The target is a DUF4440 domain-containing protein from Alphaproteobacteria: MGFQDDLTAAATEELDRAMSLGWAQLSKHTPWGDTFEGFTPEGREVCFERAYMWEGGSGGDIRVEVSVYEPRAFEDGVRLTRMITKDGSDG

The starting binder is a nanobody (VHH) of 125 residues: QVQLVESGGGSVQAGGSLRLSCAASGSTSSIRILGWFRQAPGKEREGVAALFTVTGKTYYADSVKGRFTVSLDNAKNTVYLQMNSLKPEDTALYYCAASLRRRGPGGGPAPNFYWGQGTQVTVSA

The site spans target strands carrying W32 to E37, E49 to M53, E65 and Y69, along with helical residues such as L21, Q25 and H29. The nanobody starts with I33, F37, A50, A97, S99 and F113 gathered around target W32. Its CDR2 lies across the strands near target E49 and E65, while CDR3 runs along target D34 to E37 and reaches the helical part of the site.

Numbering is sequential along each chain and follows no antibody scheme. Nothing here has been assayed; all structures and effects on binding are a model's predictions.

Step 1 pairs I33K in CDR1 with T55S in CDR2, and the modelled interaction gets much weaker. Binder I33 rests against target W32, D34 and T35, while T55 hydrogen-bonds to target E49 and touches Y69 and F74. The mutant cannot be placed reliably, so its contacts are unknown. Burying a lysine charge is a plausible cost, but it cannot be separated from the loss of the threonine methyl.

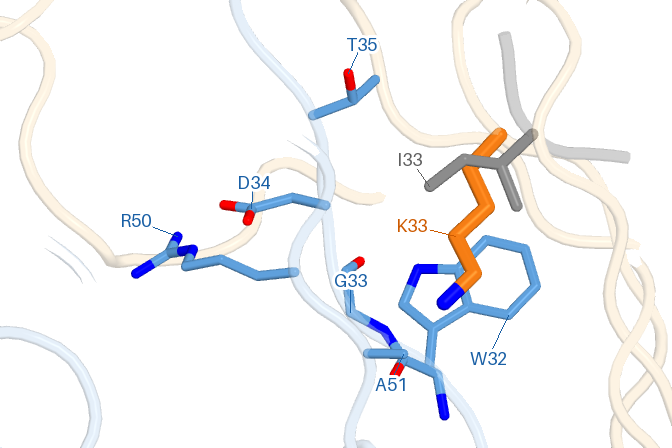
I33K beside target W32, D34 and T35, with the old side chain in gray, the new one in orange and target residues in blue. Throughout, dashed lines are the polar contacts of just the one model drawn; the text follows the consensus of the predictions, so the two can differ.

Step 2 makes A97N, R101Y and G106E in CDR3, giving a much weaker modelled interaction. Originally, A97 touches target W32, R101 forms a salt bridge with target E37, and G106 lies near target D34. No dependable complex emerges. Removing a positive charge and adding a negative one beside an acidic strand may be responsible, as may the polar asparagine next to the tryptophan.

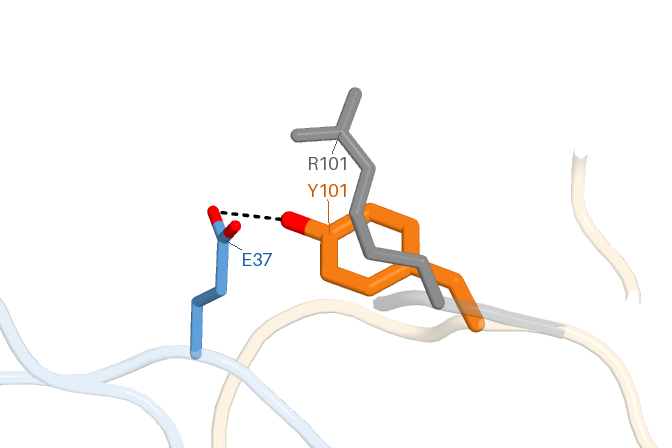
R101Y with target E37.

With V54G and T55Y in step 3, the modelled interaction gets weaker. Glycine gives up most of the valine's contact with target Y69. The tyrosine leans on target F74 but lacks the threonine's hydrogen bond to target E49, and binder K57 loses its bond to target S67. The larger ring apparently does not repay what this end of CDR2 loses.

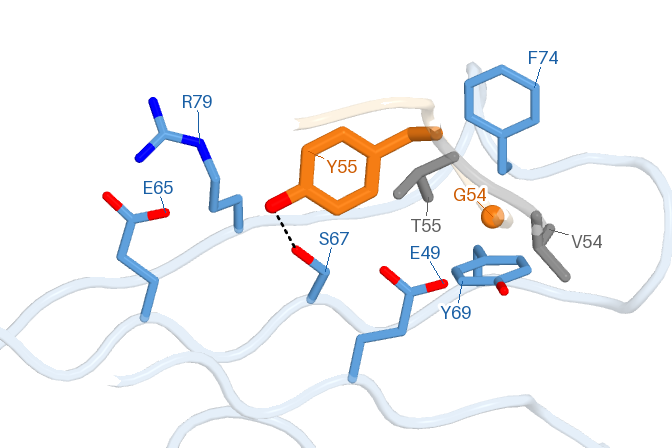
V54G and T55Y near target E49, Y69 and F74.

Step 4, T58A in CDR2, leaves the modelled interaction about the same. Neither side chain has a lasting contact with the target. The hydrogen bond from binder K57 to target S67 disappears again, which suggests that it contributes little. The mutation is not kept.

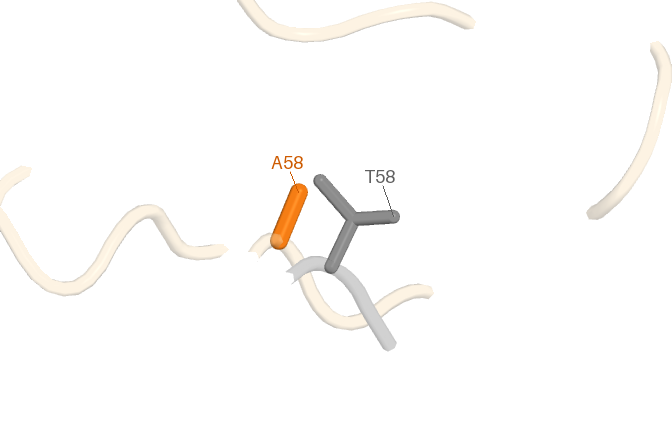
T58A, with no target residue close enough to be drawn.

Step 5 introduces F52R in CDR2, and the modelled interaction weakens sharply. The phenylalanine lies over target T35, E49 and A51, whereas the arginine variant has no trustworthy placement. Although a nearby glutamate might seem to invite arginine, a flexible, charged chain is probably a poor substitute for a flat ring covering the strands.

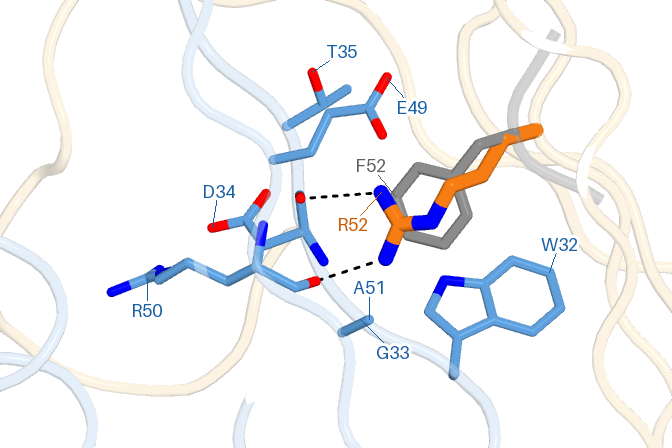
F52R among target T35, E49, R50 and A51.

I33N and V54G come together in step 6, where the modelled interaction becomes weaker. The asparagine still touches target W32 and gains a hydrogen bond to target T35, but binder A97 and S99 both lose their hold on the tryptophan. Glycine again only grazes target Y69. The new polar bond seems insufficient to offset losses in two places, though neither mutation is tested alone.

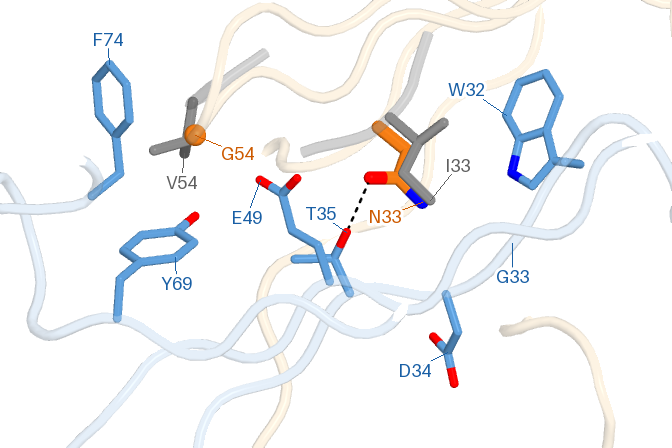
I33N and V54G with target W32, T35 and Y69.

In step 7, the single CDR1 mutation L34E weakens the modelled interaction. The leucine only brushes target W32, and the glutamate sits more closely against it. However, neighbouring binder I33 loses its packing against target W32, D34 and T35. The likely explanation is that a hydrophobic residue at 34 helps position the loop, and a charge disturbs it.

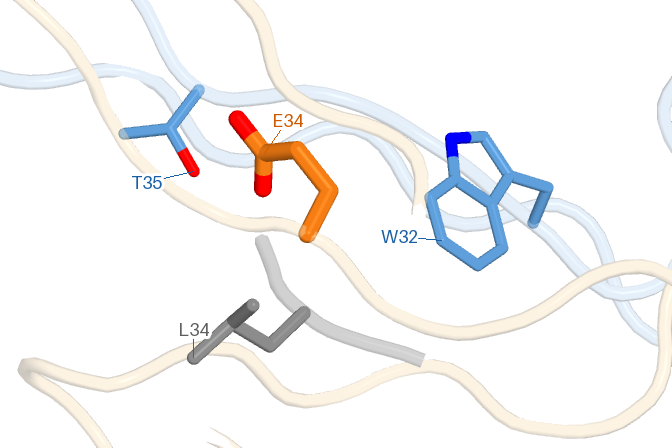
L34E near target W32 and T35.

Step 8 combines Y59W in CDR2 with G104T in CDR3, and the modelled interaction is essentially unchanged. The tyrosine's hydrogen bond to target E65 gives way to one from tryptophan to the backbone of target W32, with packing against target P31, W32 and M53. Position 104 loses its backbone bond to target E37, while binder P105 settles against target F36. Gains and losses may cancel, and neither mutation is carried forward.

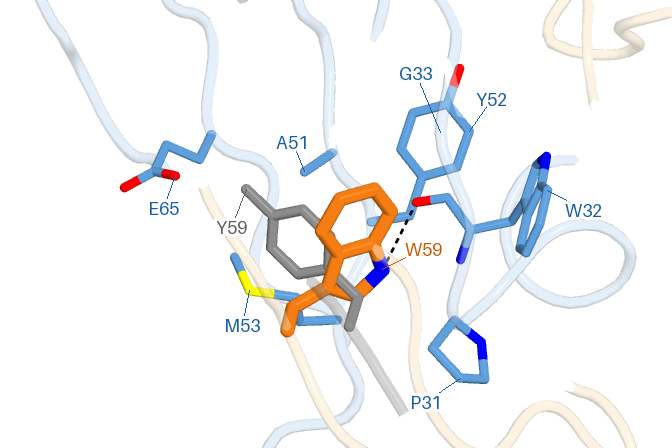
Y59W with target P31, W32, M53 and E65.

F52R, R102G and P109A make up step 9, and the modelled interaction is far weaker. Besides the ring at 52, this removes the R102 salt bridge to target D34 and the proline that meets target L21, Q25 and H29. The resulting arrangement is too uncertain to read. Since F52R alone causes a large drop, the step says little about the other two mutations.

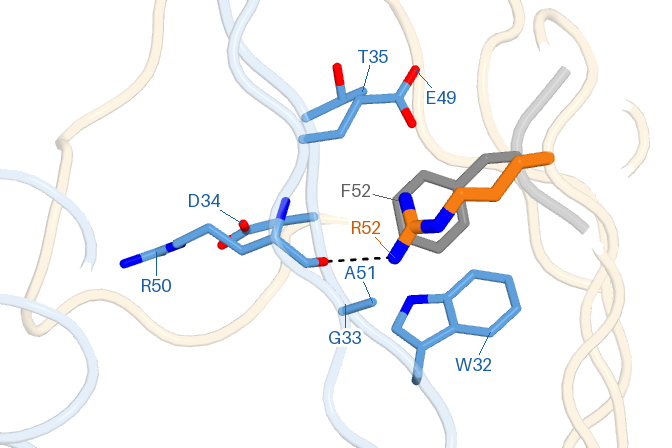
F52R beside target D34, T35, E49 and A51.

Step 10 places S99P in CDR3, and the modelled interaction gets much weaker. The serine hydrogen-bonds to target W32; with proline, no convincing bound structure is found. Proline has neither a hydroxyl nor a backbone NH and restricts the chain, so it could both remove that bond and reshape the base of the loop.

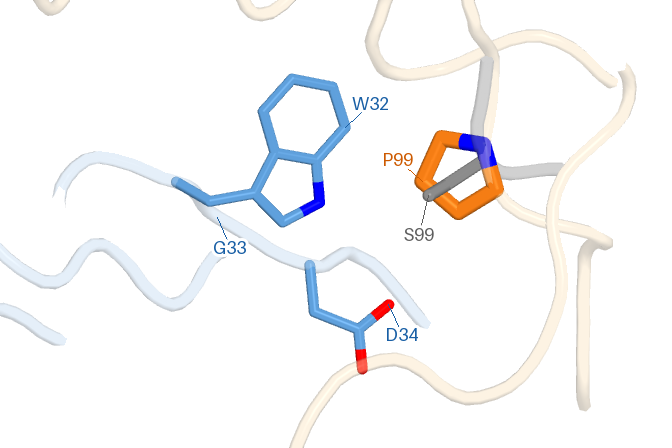
S99P next to target W32, G33 and D34.

Step 11 tries F52I, which greatly weakens the modelled interaction. The ring's contacts with target T35, E49 and A51 have no reliable counterpart in the mutant. Because isoleucine is also nonpolar, hydrophobicity alone appears insufficient here, and shape probably matters.

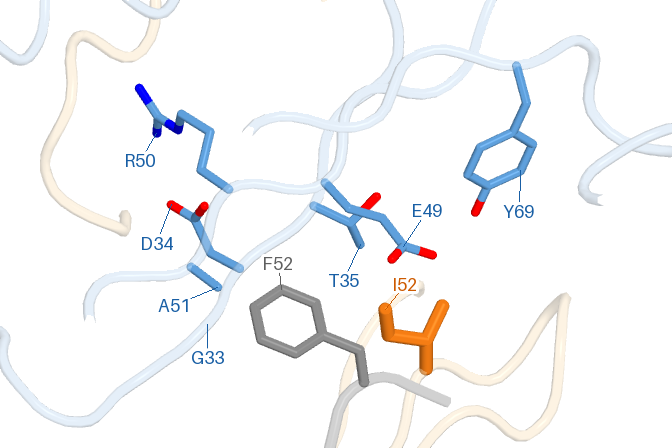
F52I facing target T35, E49 and A51.

With F52S in step 12, the modelled interaction is again much weaker, and the binder's position is unresolved. Serine is too small to cover the same stretch of target strands. Charged, branched and small polar replacements all fare badly, pointing to a need for the broad aromatic face. The starting sequence remains the best design so far.

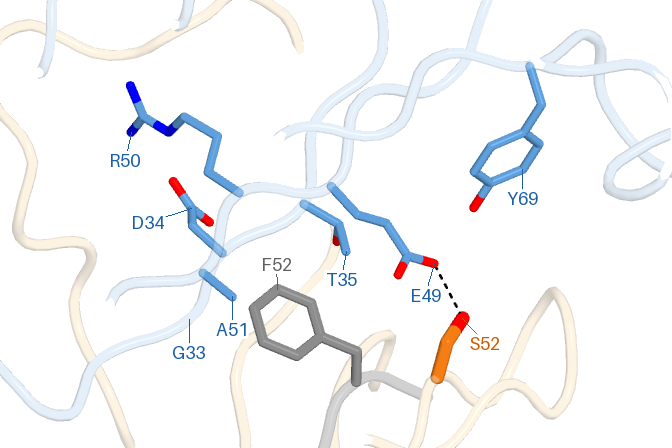
F52S facing target T35, E49 and A51.

Step 13 makes G106V in CDR3, and the modelled interaction gets stronger. Valine, like glycine, only skims target R17, D34, F36 and R50, and binder R101 loses its packing against target E37, so the contacts do not explain the gain. One possibility is that valine limits the freedom of a glycine-rich loop. G106V becomes part of the best design so far.

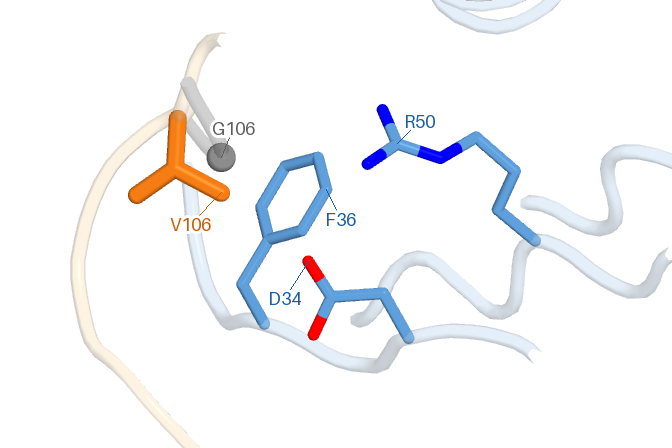
G106V near target D34, F36 and R50.

On that background, step 14 adds F113Y in CDR3, and the modelled interaction gets weaker. Both rings contact target W32, but with tyrosine, binder S99 loses its hydrogen bond to that residue, I33 draws away from target G33, and F52 from target T35. The added hydroxyl seems to unsettle the close fit around the tryptophan. Phenylalanine stays.

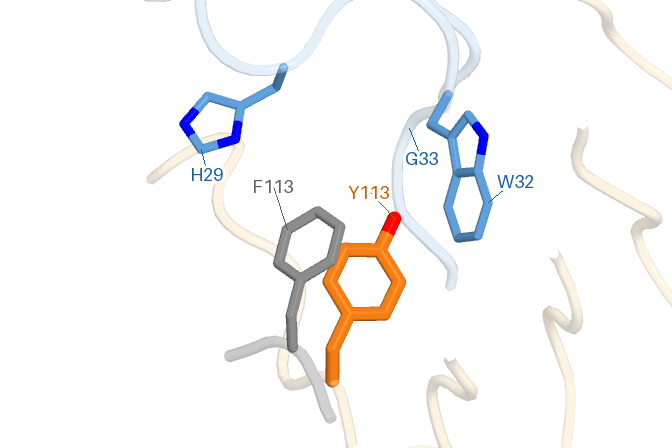
F113Y with target H29, W32 and G33.

Step 15 brings L34M in CDR1 together with P105R and N112T in CDR3, and the modelled interaction strengthens. Methionine keeps the leucine's light touch on target W32. Position 105 trades marginal contacts with target E14, R17 and F36 for one with target E37, and position 112 has no steady partner either way. Elsewhere, binder R101 regains its packing against target E37, and P111 meets target W32. Extra positive charge may suit this acidic stretch, but no single mutation can be credited. All three join G106V in the best design so far.

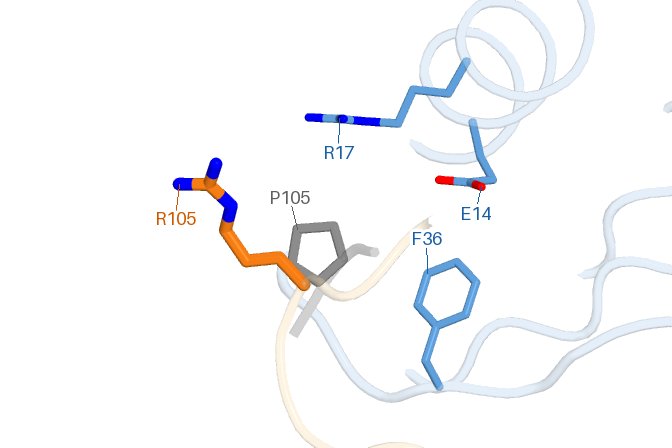
P105R near target E14, R17 and F36.

After I33F and R101H in step 16, the modelled interaction holds roughly level. The phenylalanine keeps target W32 and G33 as partners and swaps D34 and T35 for M53. Histidine replaces the salt bridge with hydrogen bonds to target T35 and E37. Meanwhile, binder F37 and A50 lose contact with target W32, perhaps because the larger ring crowds the pocket. Neither mutation is kept.

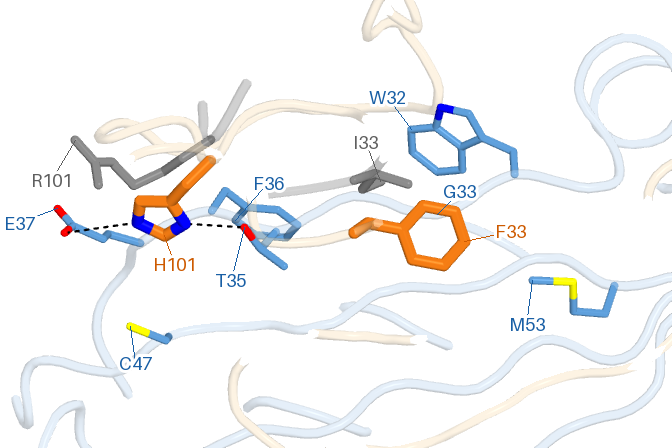
I33F and R101H with target W32, T35, E37 and M53.

Step 17 combines I33K, G104L and G108K, leaving the modelled interaction far weaker. Beforehand, I33 lies along target W32 to T35, G104 sits lightly by target F36 and E37, and the G108 backbone bonds to target R50. The new contacts cannot be established. Both designs containing I33K fare very poorly, which casts suspicion on the lysine, though bulky replacements for the loop glycines could also hurt.

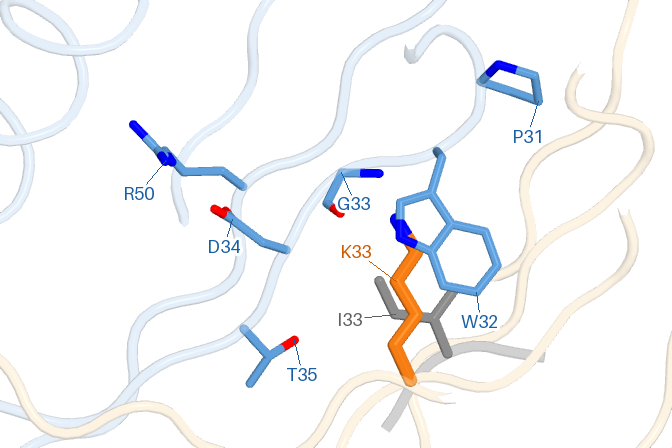
I33K among target P31, W32, D34 and T35.

Step 18 pairs R32G in CDR1 with A110W in CDR3, and the modelled interaction gets stronger. Glycine gives up most of the arginine's contact with target T35, while binder R101 now lies against target T35 and F36. Where alanine reaches only target H29, tryptophan covers target Q25 as well, taking over that contact from binder P109. Broader coverage of the helix and more room for R101 are both plausible causes. Both mutations are kept.

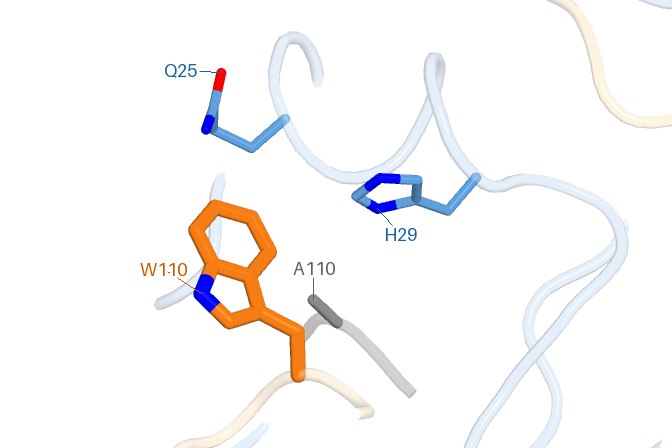
A110W beside target Q25 and H29.

The best design overall carries R32G, L34M, P105R, G106V, A110W and N112T, and its modelled interaction is much stronger than the starting design's: QVQLVESGGGSVQAGGSLRLSCAASGSTSSIGIMGWFRQAPGKEREGVAALFTVTGKTYYADSVKGRFTVSLDNAKNTVYLQMNSLKPEDTALYYCAASLRRRGRVGGPWPTFYWGQGTQVTVSA

Its interface is predicted with confidence. In this structure, binder R105 forms salt bridges with target E13 and E14 and rests against target F36, G38 and F48. These contacts are not evident when the arginine first appears, so they may depend on how the whole loop settles.

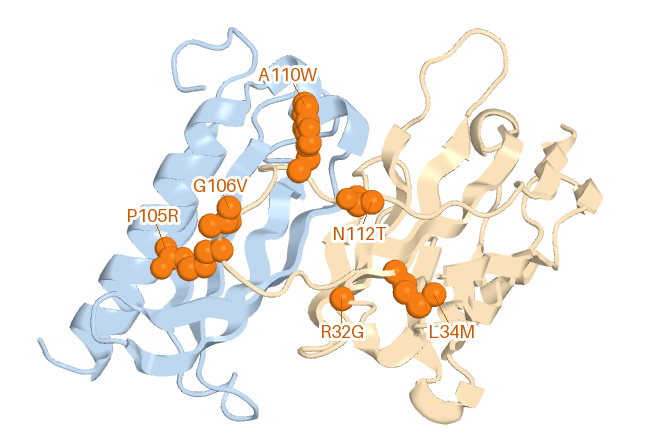
The whole final complex, with the target in pale blue, the binder in pale orange and side chains that differ from the start as orange spheres.

Against this target, the predictions favor a snug, mostly nonpolar pocket around target W32, built from binder I33, F37, A50, A97, P111 and F113, with S99 supplying a hydrogen bond and a hydrophobic residue at 34 in support. In CDR2, they favor phenylalanine at 52 over the strands, and valine and threonine at 54 and 55, the latter bonding to target E49. In CDR3, they favor arginines facing target E13, E14, D34 and E37, valine over glycine at 106, and probably a large aromatic at 110 against target Q25 and H29.

Binder position 58 appears tolerant, as may 59. The changes to avoid are loss of the ring at 52, glutamate at 34, proline at 99 and tyrosine at 113. Lysine or asparagine at 33 and glycine at 54 also look unfavorable, though that evidence comes only from combined mutations.